The binder covers a patch of its target that mixes greasy aromatic side chains with acidic ones, framed by small polar residues. The target is a DUF2442 domain-containing protein from Flavobacteriales, and the binder is an antibody Fv with a heavy chain (HC) and a light chain (LC). Every structure and every change in binding described here was predicted by a computational model; none was observed in an experiment.

Target: MMTLIWVTKAEYVSDYKINFTFNTGEEVIVNLEQYLDDGIFLKLKKKDYFRNFKLNSWTVEWENGADFSPEFLYSLKPDKELIL
Starting design, the first template: VH: QVQLQQPGAELVKPGASVKMSCKASGYTFTNYAMTWVKQRPGQGLEWIGDIYPASGLTNYNEKFKSKATLTVDTSSSTAYMQLRSLTSEDSAVYYCARLDYLSSRSSYGMDYWGQGTSVTVSS VL: DIVLTQSPVSLAVSLGQRATISCRASESVSFRDYNFMYWYQQKPGQAPKLLIYRGSNLASGIPARFSGSGSRTDFTLTIHPVEADDVATYYCQQYINFPATFGGGTKLEIK

Predicted starting complex, target first:
Amino acid sequence: MMTLIWVTKAEYVSDYKINFTFNTGEEVIVNLEQYLDDGIFLKLKKKDYFRNFKLNSWTVEWENGADFSPEFLYSLKPDKELIL
Amino acid sequence: QVQLQQPGAELVKPGASVKMSCKASGYTFTNYAMTWVKQRPGQGLEWIGDIYPASGLTNYNEKFKSKATLTVDTSSSTAYMQLRSLTSEDSAVYYCARLDYLSSRSSYGMDYWGQGTSVTVSS
Amino acid sequence: DIVLTQSPVSLAVSLGQRATISCRASESVSFRDYNFMYWYQQKPGQAPKLLIYRGSNLASGIPARFSGSGSRTDFTLTIHPVEADDVATYYCQQYINFPATFGGGTKLEIK
Repeated sequence: MMTLIWVTKAEYVSDYKINFTFNTGEEVIVNLEQYLDDGIFLKLKKKDYFRNFKLNSWTVEWENGADFSPEFLYSLKPDKELIL
Repeated sequence: QVQLQQPGAELVKPGASVKMSCKASGYTFTNYAMTWVKQRPGQGLEWIGDIYPASGLTNYNEKFKSKATLTVDTSSSTAYMQLRSLTSEDSAVYYCARLDYLSSRSSYGMDYWGQGTSVTVSS
Repeated sequence: DIVLTQSPVSLAVSLGQRATISCRASESVSFRDYNFMYWYQQKPGQAPKLLIYRGSNLASGIPARFSGSGSRTDFTLTIHPVEADDVATYYCQQYINFPATFGGGTKLEIK
């Protein structure tokens, strides 16, 4: 049975890449660069600001109120380029 | 203005397959999931599954896993559902609906719906 | 699968009065302070229309006379005051777990 998805761990990697662990146990590195060109996400284009996220009990969030839903993050394909 | 355009009707024979479209406009197609819902005449709503256009990932209701295949063409902002091995039980209206899931502050609801494709399975 | 039981199956309400529709889930559809419960309105020959998301939040363009409340397993859609345009079938829906499921619907009529 499929259950609700949420982020249990998030670790900054580099640039706009974060390593997410979900409640499923799955661990994936996601590149978020292409999702930062609009609205509340514009501030995240500054790498120092992007790096300074917090994990709440549900997902990652930034001080300005930006976040990405766990379902959105889970739906993204892993960034195979990051595995170097 | 968000729009989901579906063909109005499909008449098909038992045992055949049908592939129906849901053409999206008025929003960034890859930022939202697409949901498919079945409604038989005079009956309630059944969730078939979701597809996430950015990755092509799908979630299926187990009841429909052997019946339906969800795909997308991001270049044309169009979602598709193929129903196979049609029987009279498959005669229904099939809706596509946008699922808003980008941010946790999003609705997570099916906020815009197509008008539905009426599939009739008859010999 | 989470079963959603709506009551009543149908109701008739005078114009200007309050309509109350209940949705009971077989399992909690709440996680922390999030309620994964949704309400839709469907008029004959039309697609469903989102009214309420996350249990109590009014969807864009929906009049304030619609409201949602509840948590965990017990949720309520309230329409006050009821207007002629509200004649429709109302569905609750959860998406805390796969599969997403809908209630059986409640028909609202004007008496």

Residues are numbered sequentially along each chain. In the starting model, HC Leu102 in CDR-H3 packed on target Phe68 and Phe72, while HC Ser103 and Ser104 hydrogen-bonded to target Asp67. HC Tyr52 and Ser55 in CDR-H2 met target Ser75. The light chain covered the other side, with LC Phe31 in CDR-L1 against target Leu4, Trp6 and Trp58, and LC Ile96 in CDR-L3 on Leu4. Each round below tested one or more mutations on the current template.

The first round combined HC S55Q + HC L102M + LC R32H. Predicted binding was essentially unchanged, and the template stayed as it was. Met102 kept the contacts of Leu102 and added target Tyr35 and Phe41, and Gln55 still hydrogen-bonded to Ser75. LC His32, however, lost the hydrogen bonds Arg32 had made to target Ser57. Gains and losses may have roughly cancelled.

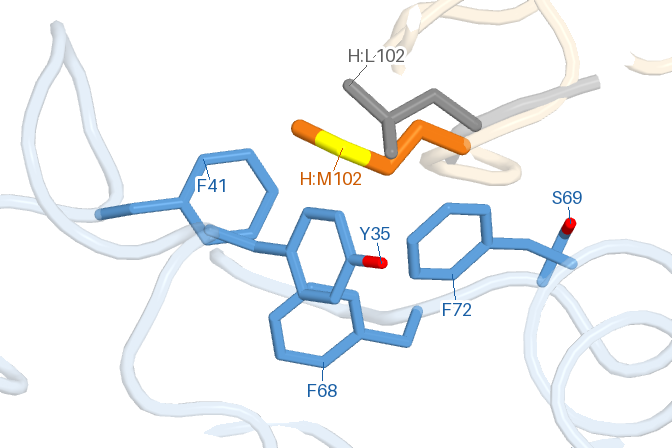
HC L102M beside target Tyr35, Phe41, Phe68, Ser69 and Phe72, with the old side chain in gray, the new one in orange and the target's residues in blue. Each close-up shows one of several predicted models, with close polar atoms joined by dashes; the text counts only contacts that most of the models share.

Next came HC Y52N + LC Y34I + LC I96Y, which ranked worse than the template and was not kept. In the template, HC Tyr52 packed on target Ser75, LC Tyr34 on Trp58 and LC Ile96 on Leu4. The model could not place the altered binder reliably, so there are no new contacts to compare. Two of the mutations removed aromatic rings from the interface, which may have contributed, but the three cannot be separated.

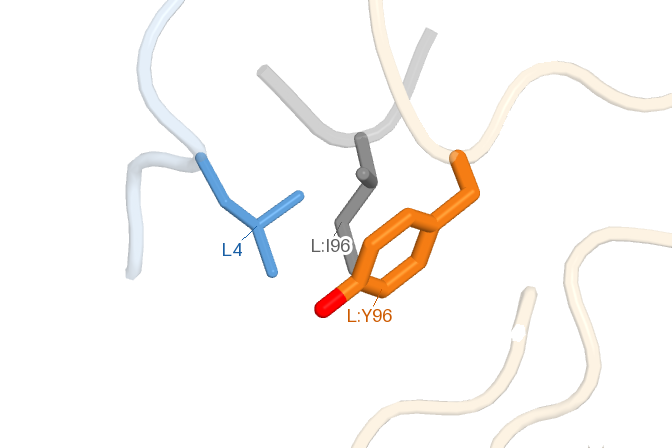
LC I96Y beside target Leu4.

HC Y52E was then tested alone. It was computed to be strongly unfavorable, and the template was retained. Tyr52 sits in CDR-H2, where its ring rested on target Ser75; with Glu there, the model gave no dependable placement. A likely reason is that a charged, non-aromatic side chain could not replace the ring.

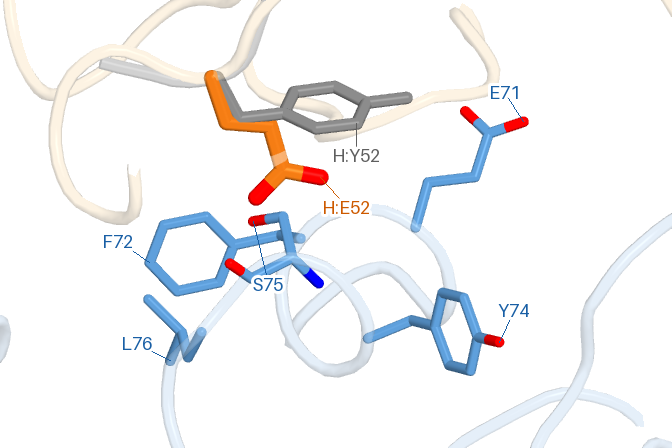
HC Y52E, laid onto the earlier design's pose, near target Glu71, Phe72, Tyr74, Ser75 and Leu76.

The following round paired HC Y101W + LC F31I. The pair ranked lower, so the template did not change. HC Tyr101, in CDR-H3, had packed on target Glu71 and Phe72, hydrogen-bonded to Ser75 and used its backbone to bond Ser69. LC Phe31 had covered Leu4, Trp6 and Trp58. Neither replacement could be located with confidence. Ile lacks the aromatic face that Phe offered the two tryptophans, a possible contributor, though Trp101 may matter as much.

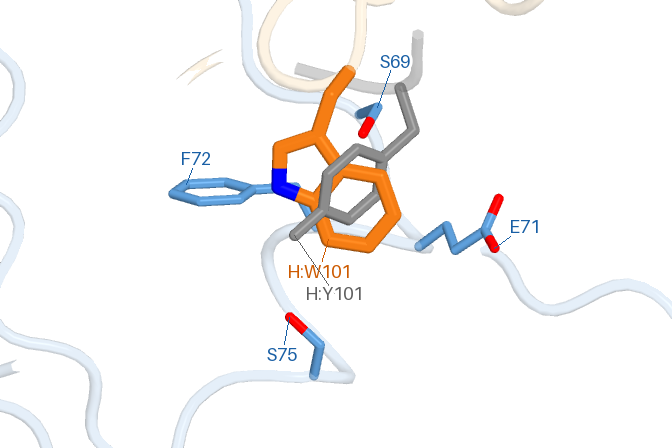
HC Y101W near target Ser69, Glu71, Phe72 and Ser75.

HC L102N + HC S104T + LC N97H came next, and predicted binding was reduced; the template carried on. HC Leu102 had sat on target Phe68 and Phe72, HC Ser104 had bonded to Trp58 and Asp67, and LC Asn97 had packed on Thr3. The model lost its grip on the binding arrangement. Polar Asn is probably a poor match for two phenylalanines, but the round does not isolate it.

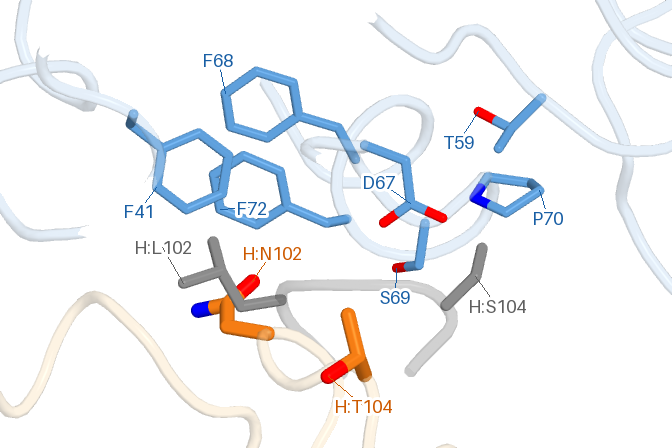
HC L102N and S104T, laid onto the earlier design's pose, near target Phe41, Thr59, Asp67, Phe68, Ser69, Pro70 and Phe72.

Two of those positions were revisited in HC L102Q + HC S104P + LC F31V. This combination also ranked worse, leaving the template in place. Again no trustworthy arrangement emerged. Gln, like Asn, puts a polar group where HC Leu102 had met target phenylalanines, which may have hurt; the changes at HC 104 and LC 31 could have hurt as well.

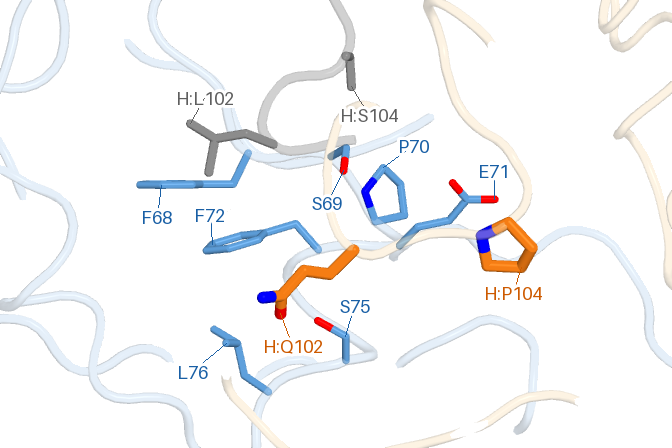
HC L102Q and S104P, laid onto the earlier design's pose, near target Phe68, Ser69, Pro70, Glu71, Phe72, Ser75 and Leu76.

HC S55Q returned, this time with LC F98Y. The pair was predicted to be tolerated, with binding about level, and the template was kept. HC Gln55 packed on target Ser75 but lost the hydrogen bond Ser55 had made to its backbone. LC Phe98, in CDR-L3, had made no steady contact; Tyr98 packed on Met2 and hydrogen-bonded to Glu71. HC Tyr52 and Tyr108 meanwhile lost their packing on Ser75 and Ser69, which may have offset the gain.

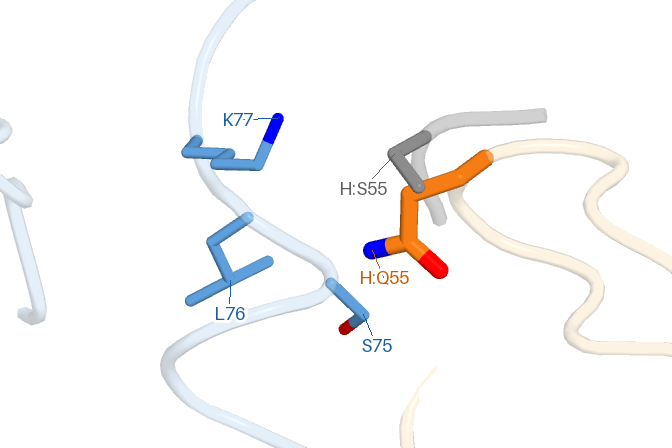
HC S55Q near target Ser75, Leu76 and Lys77.

HC S103F was a single mutation in CDR-H3. It ranked worse, and the template was unchanged. Ser103 had hydrogen-bonded to target Asp67, whereas the Phe variant gave no reliable picture of the complex. Phe is bulky and its side chain cannot hydrogen-bond to an acid, a probable reason for the loss.

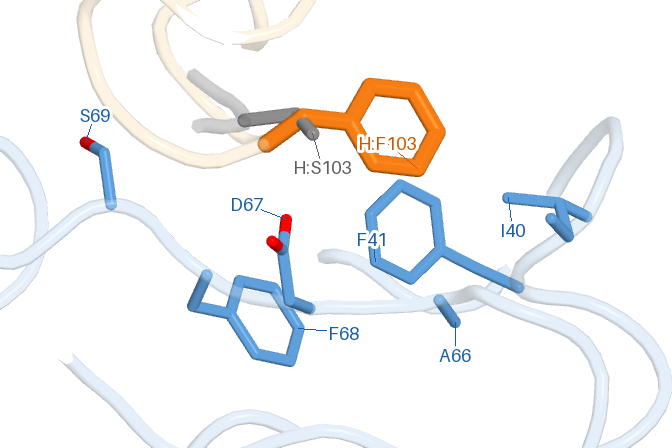
HC S103F near target Ile40, Phe41, Ala66, Asp67, Phe68 and Ser69.

The next round joined HC N31R + HC L102F + HC R105H. Predicted binding was greatly improved, and this design became the new template. In CDR-H1, Asn31 had only grazed target Tyr35; Arg31 packed on it and formed a salt bridge with Asp38. Phe102 held Phe68 and Phe72, reached Tyr35 and Phe41 as well, and kept the backbone bond to Ser69. Residue 105 stayed at the margin, near Gly65 and Asp67, either way. Opposite charge at 31 and a larger greasy surface at 102 both plausibly helped, but their shares are unknown.

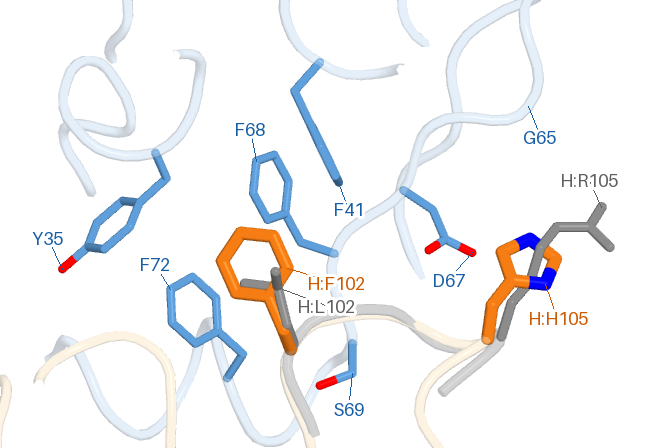
HC L102F and R105H near target Tyr35, Phe41, Gly65, Asp67, Phe68, Ser69 and Phe72.

On that template, HC S104I was tested alone. It was predicted to be highly advantageous and was carried forward. Ser104 had bonded to target Asp67 through both side chain and backbone. Ile104 gave up the side-chain bond, kept the backbone one, and packed on Trp58, Asp67 and Ser69. The added nonpolar surface probably outweighed the lost bond. Nearby, HC Ser103 bonded to Asp67 and HC Tyr108 packed on Glu71.

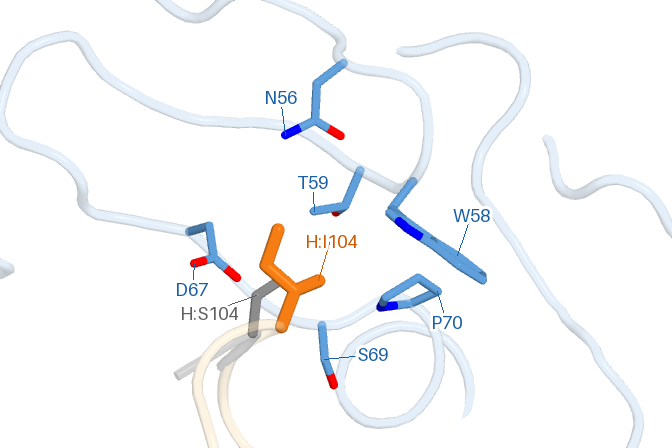
HC S104I near target Asn56, Trp58, Thr59, Asp67, Ser69 and Pro70.

HC F102L + LC F31Y + LC Y95F followed. The trio ranked far lower, and the template stayed. HC Leu102 lost Phe102's contact with target Tyr35, while LC Tyr31 lost Phe31's contact with Trp6. LC 95 touched nothing steadily before or after. The smaller side chain at HC 102 may be part of the cause, but these modest contact losses do not fully explain so large a drop.

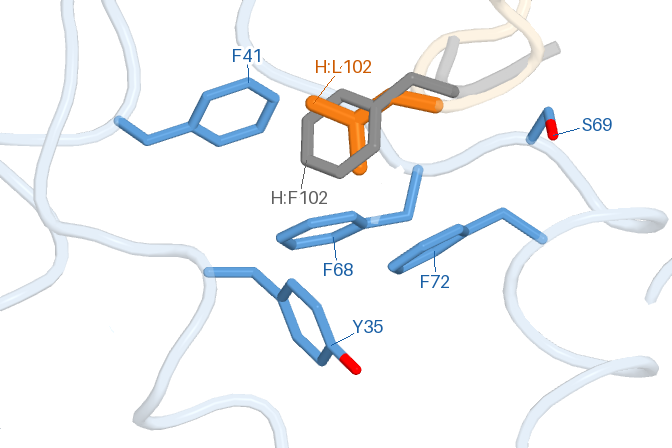
HC F102L near target Tyr35, Phe41, Phe68, Ser69 and Phe72.

HC H105R, alone, put back the Arg of the starting design. It was computed to be far less favorable, so His105 remained in the template. Arg105 actually gained a hydrogen bond to the backbone of target Gly65, where His105 had barely brushed Asp67. Elsewhere, HC Ile104 lost its packing on Asp67 and HC Tyr108 its contacts with Glu71. Disturbance of these neighbors may account for the result, though the contacts give no clear cause.

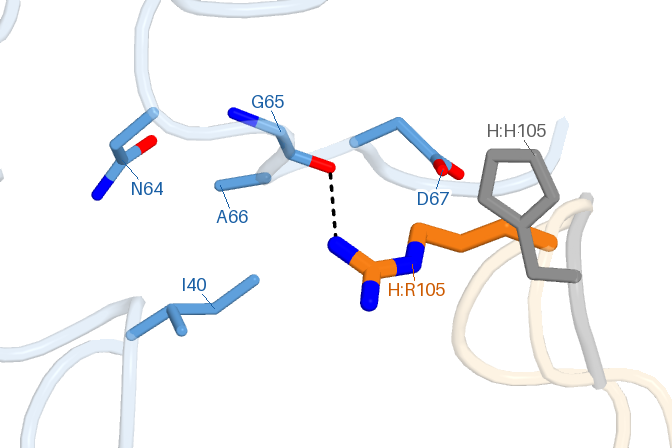
HC H105R near target Ile40, Asn64, Gly65, Ala66 and Asp67.

HC S55N + LC I96F was the next combination. Predicted binding fell sharply, and the template was kept. HC Asn55 lost Ser55's hydrogen bond to the backbone of target Ser75, and HC Tyr52 stopped packing there. LC Phe96 still packed on Leu4, as Ile96 had. These contacts do not account for the size of the fall, nor do they show which mutation caused it.

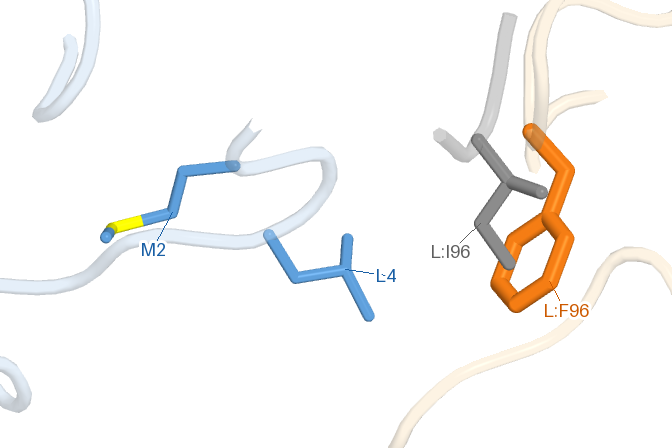
LC I96F near target Met2 and Leu4.

Two CDR-H3 mutations came together in HC L99R + HC Y108G. The pair ranked better and became the new template. Leu99 had made no steady contact; Arg99 formed a salt bridge with target Glu71. Tyr108 had packed on and bonded to that same Glu71, and Gly108 touched nothing. HC Tyr52 then packed on and hydrogen-bonded to Glu71, although HC Asp50 now lay close to it with like charge. Pairing Glu71 with a positive charge probably helped, but the two mutations were not separated.

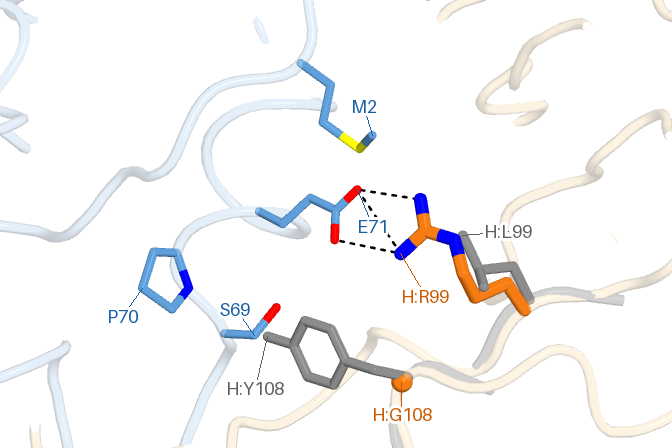
HC L99R and Y108G near target Met2, Ser69, Pro70 and Glu71.

Three heavy-chain mutations, HC R31Y + HC A54L + HC S55G, were tried next. Together they were predicted to be damaging, and the template held. Tyr31 kept its packing on target Tyr35 and bonded to the backbone of Gln34, but Arg31's salt bridges with Asp37 and Asp38 disappeared. Leu54 packed on Tyr35 and Leu76, while Gly55 lost the bond to Ser75. Losing the positive charge beside two acids is one plausible reason.

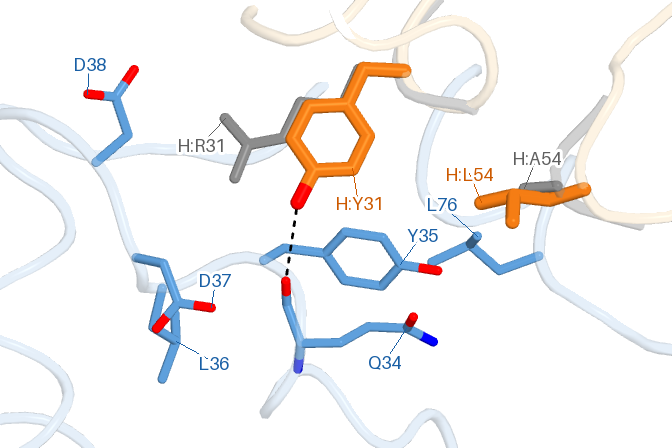
HC R31Y and A54L near target Gln34, Tyr35, Leu36, Asp37, Asp38 and Leu76.

HC Y52R + HC F102W + LC Y95V was then computed to be unfavorable, and the template was unchanged. HC Arg52 formed a salt bridge with target Glu71 and still packed on Ser75. HC Trp102 kept Phe41 and Phe72 but lost Tyr35 and Phe68. LC 95 again had no steady contact. Trp may simply be too large to settle where Phe did, though the loss of Tyr52's ring could also matter.

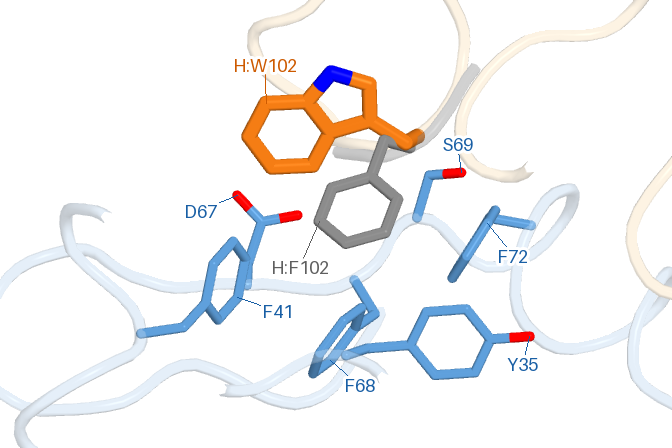
HC F102W near target Tyr35, Phe41, Asp67, Phe68, Ser69 and Phe72.

HC R31Y came back with HC Y52K + LC F31W. Predicted binding was again reduced, and the template stayed. HC Tyr31 once more gave up the salt bridges to target Asp37 and Asp38. HC Lys52 formed one with Glu71 and kept Tyr52's packing, and LC Trp31 kept all of Phe31's contacts. The missing charge at HC 31 is the clearest loss, but the round does not prove it decisive.

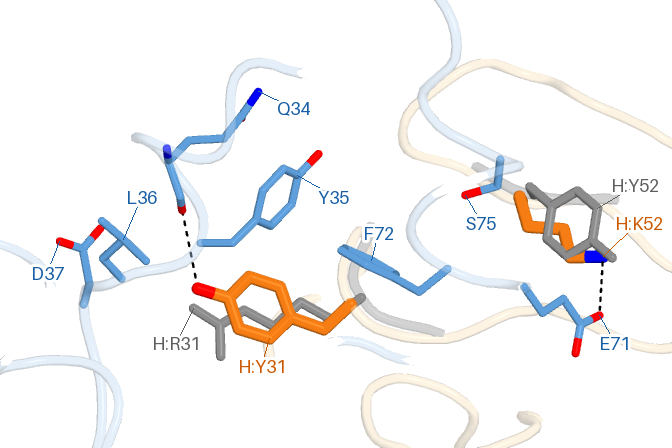
HC R31Y and Y52K near target Gln34, Tyr35, Leu36, Asp37, Glu71, Phe72 and Ser75.

LC F98L was tested alone. It ranked about level with the template, which was not replaced. Phe98 had packed on target Met2; Leu98 packed on Met1 and Met2. Either nonpolar side chain seems to suit this flexible, greasy edge.

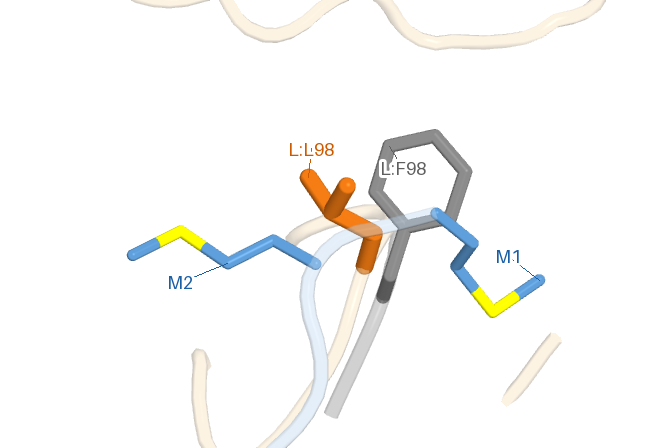
LC F98L near target Met1 and Met2.

The best design was therefore the template set by HC L99R + HC Y108G, which also carried HC N31R, L102F, S104I and R105H. It was predicted to bind far better than the starting design.

Best design: VH: QVQLQQPGAELVKPGASVKMSCKASGYTFTRYAMTWVKQRPGQGLEWIGDIYPASGLTNYNEKFKSKATLTVDTSSSTAYMQLRSLTSEDSAVYYCARRDYFSIHSSGGMDYWGQGTSVTVSS VL: DIVLTQSPVSLAVSLGQRATISCRASESVSFRDYNFMYWYQQKPGQAPKLLIYRGSNLASGIPARFSGSGSRTDFTLTIHPVEADDVATYYCQQYINFPATFGGGTKLEIK

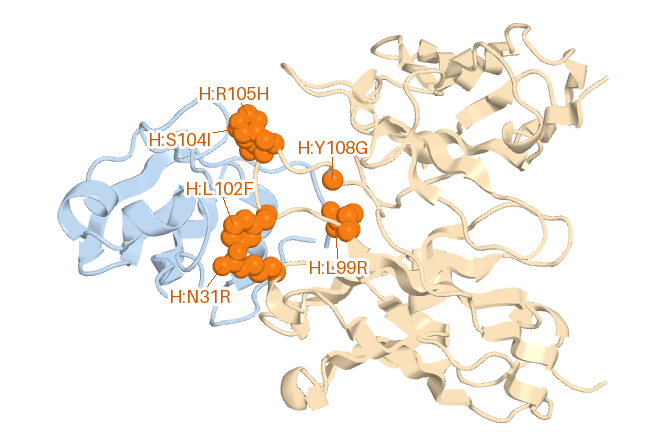
The whole final complex, with the target in pale blue, the binder in pale orange and the side chains that differ from the start as orange spheres.

For this target, the predictions favor a heavy chain that fills the greasy patch and answers the acids around it. HC 102 carries the center: Phe, against target Tyr35, Phe41, Phe68 and Phe72, appeared in the best designs, while Asn, Gln and Trp appeared only in combinations that ranked worse. HC 104 has the clearest support, since Ile alone brought a large predicted gain. HC 103 is best left as a small polar Ser facing Asp67, because Phe alone was unfavorable. At HC 105, His was strongly preferred to Arg, for reasons the contacts leave open.

Positive charge looks useful at HC 31, near Asp37 and Asp38, and at HC 99, near Glu71, although neither Arg was tested alone. Charge is no cure-all: at HC 52, Glu alone was strongly unfavorable, and Arg and Lys ranked worse in company despite pairing with Glu71, so Tyr is the safer choice. HC Ser55 tolerated Gln, whereas Asn and Gly appeared only in losing combinations.

On the light chain, the predictions favor keeping Phe31 against Leu4, Trp6 and Trp58, and Ile96 on Leu4; every round that changed either ranked worse, though always alongside other mutations. LC 98 is more forgiving, accepting Leu alone. The main things to avoid are polar side chains in the aromatic center, bulk at HC 103 and the loss of the ring at HC 52.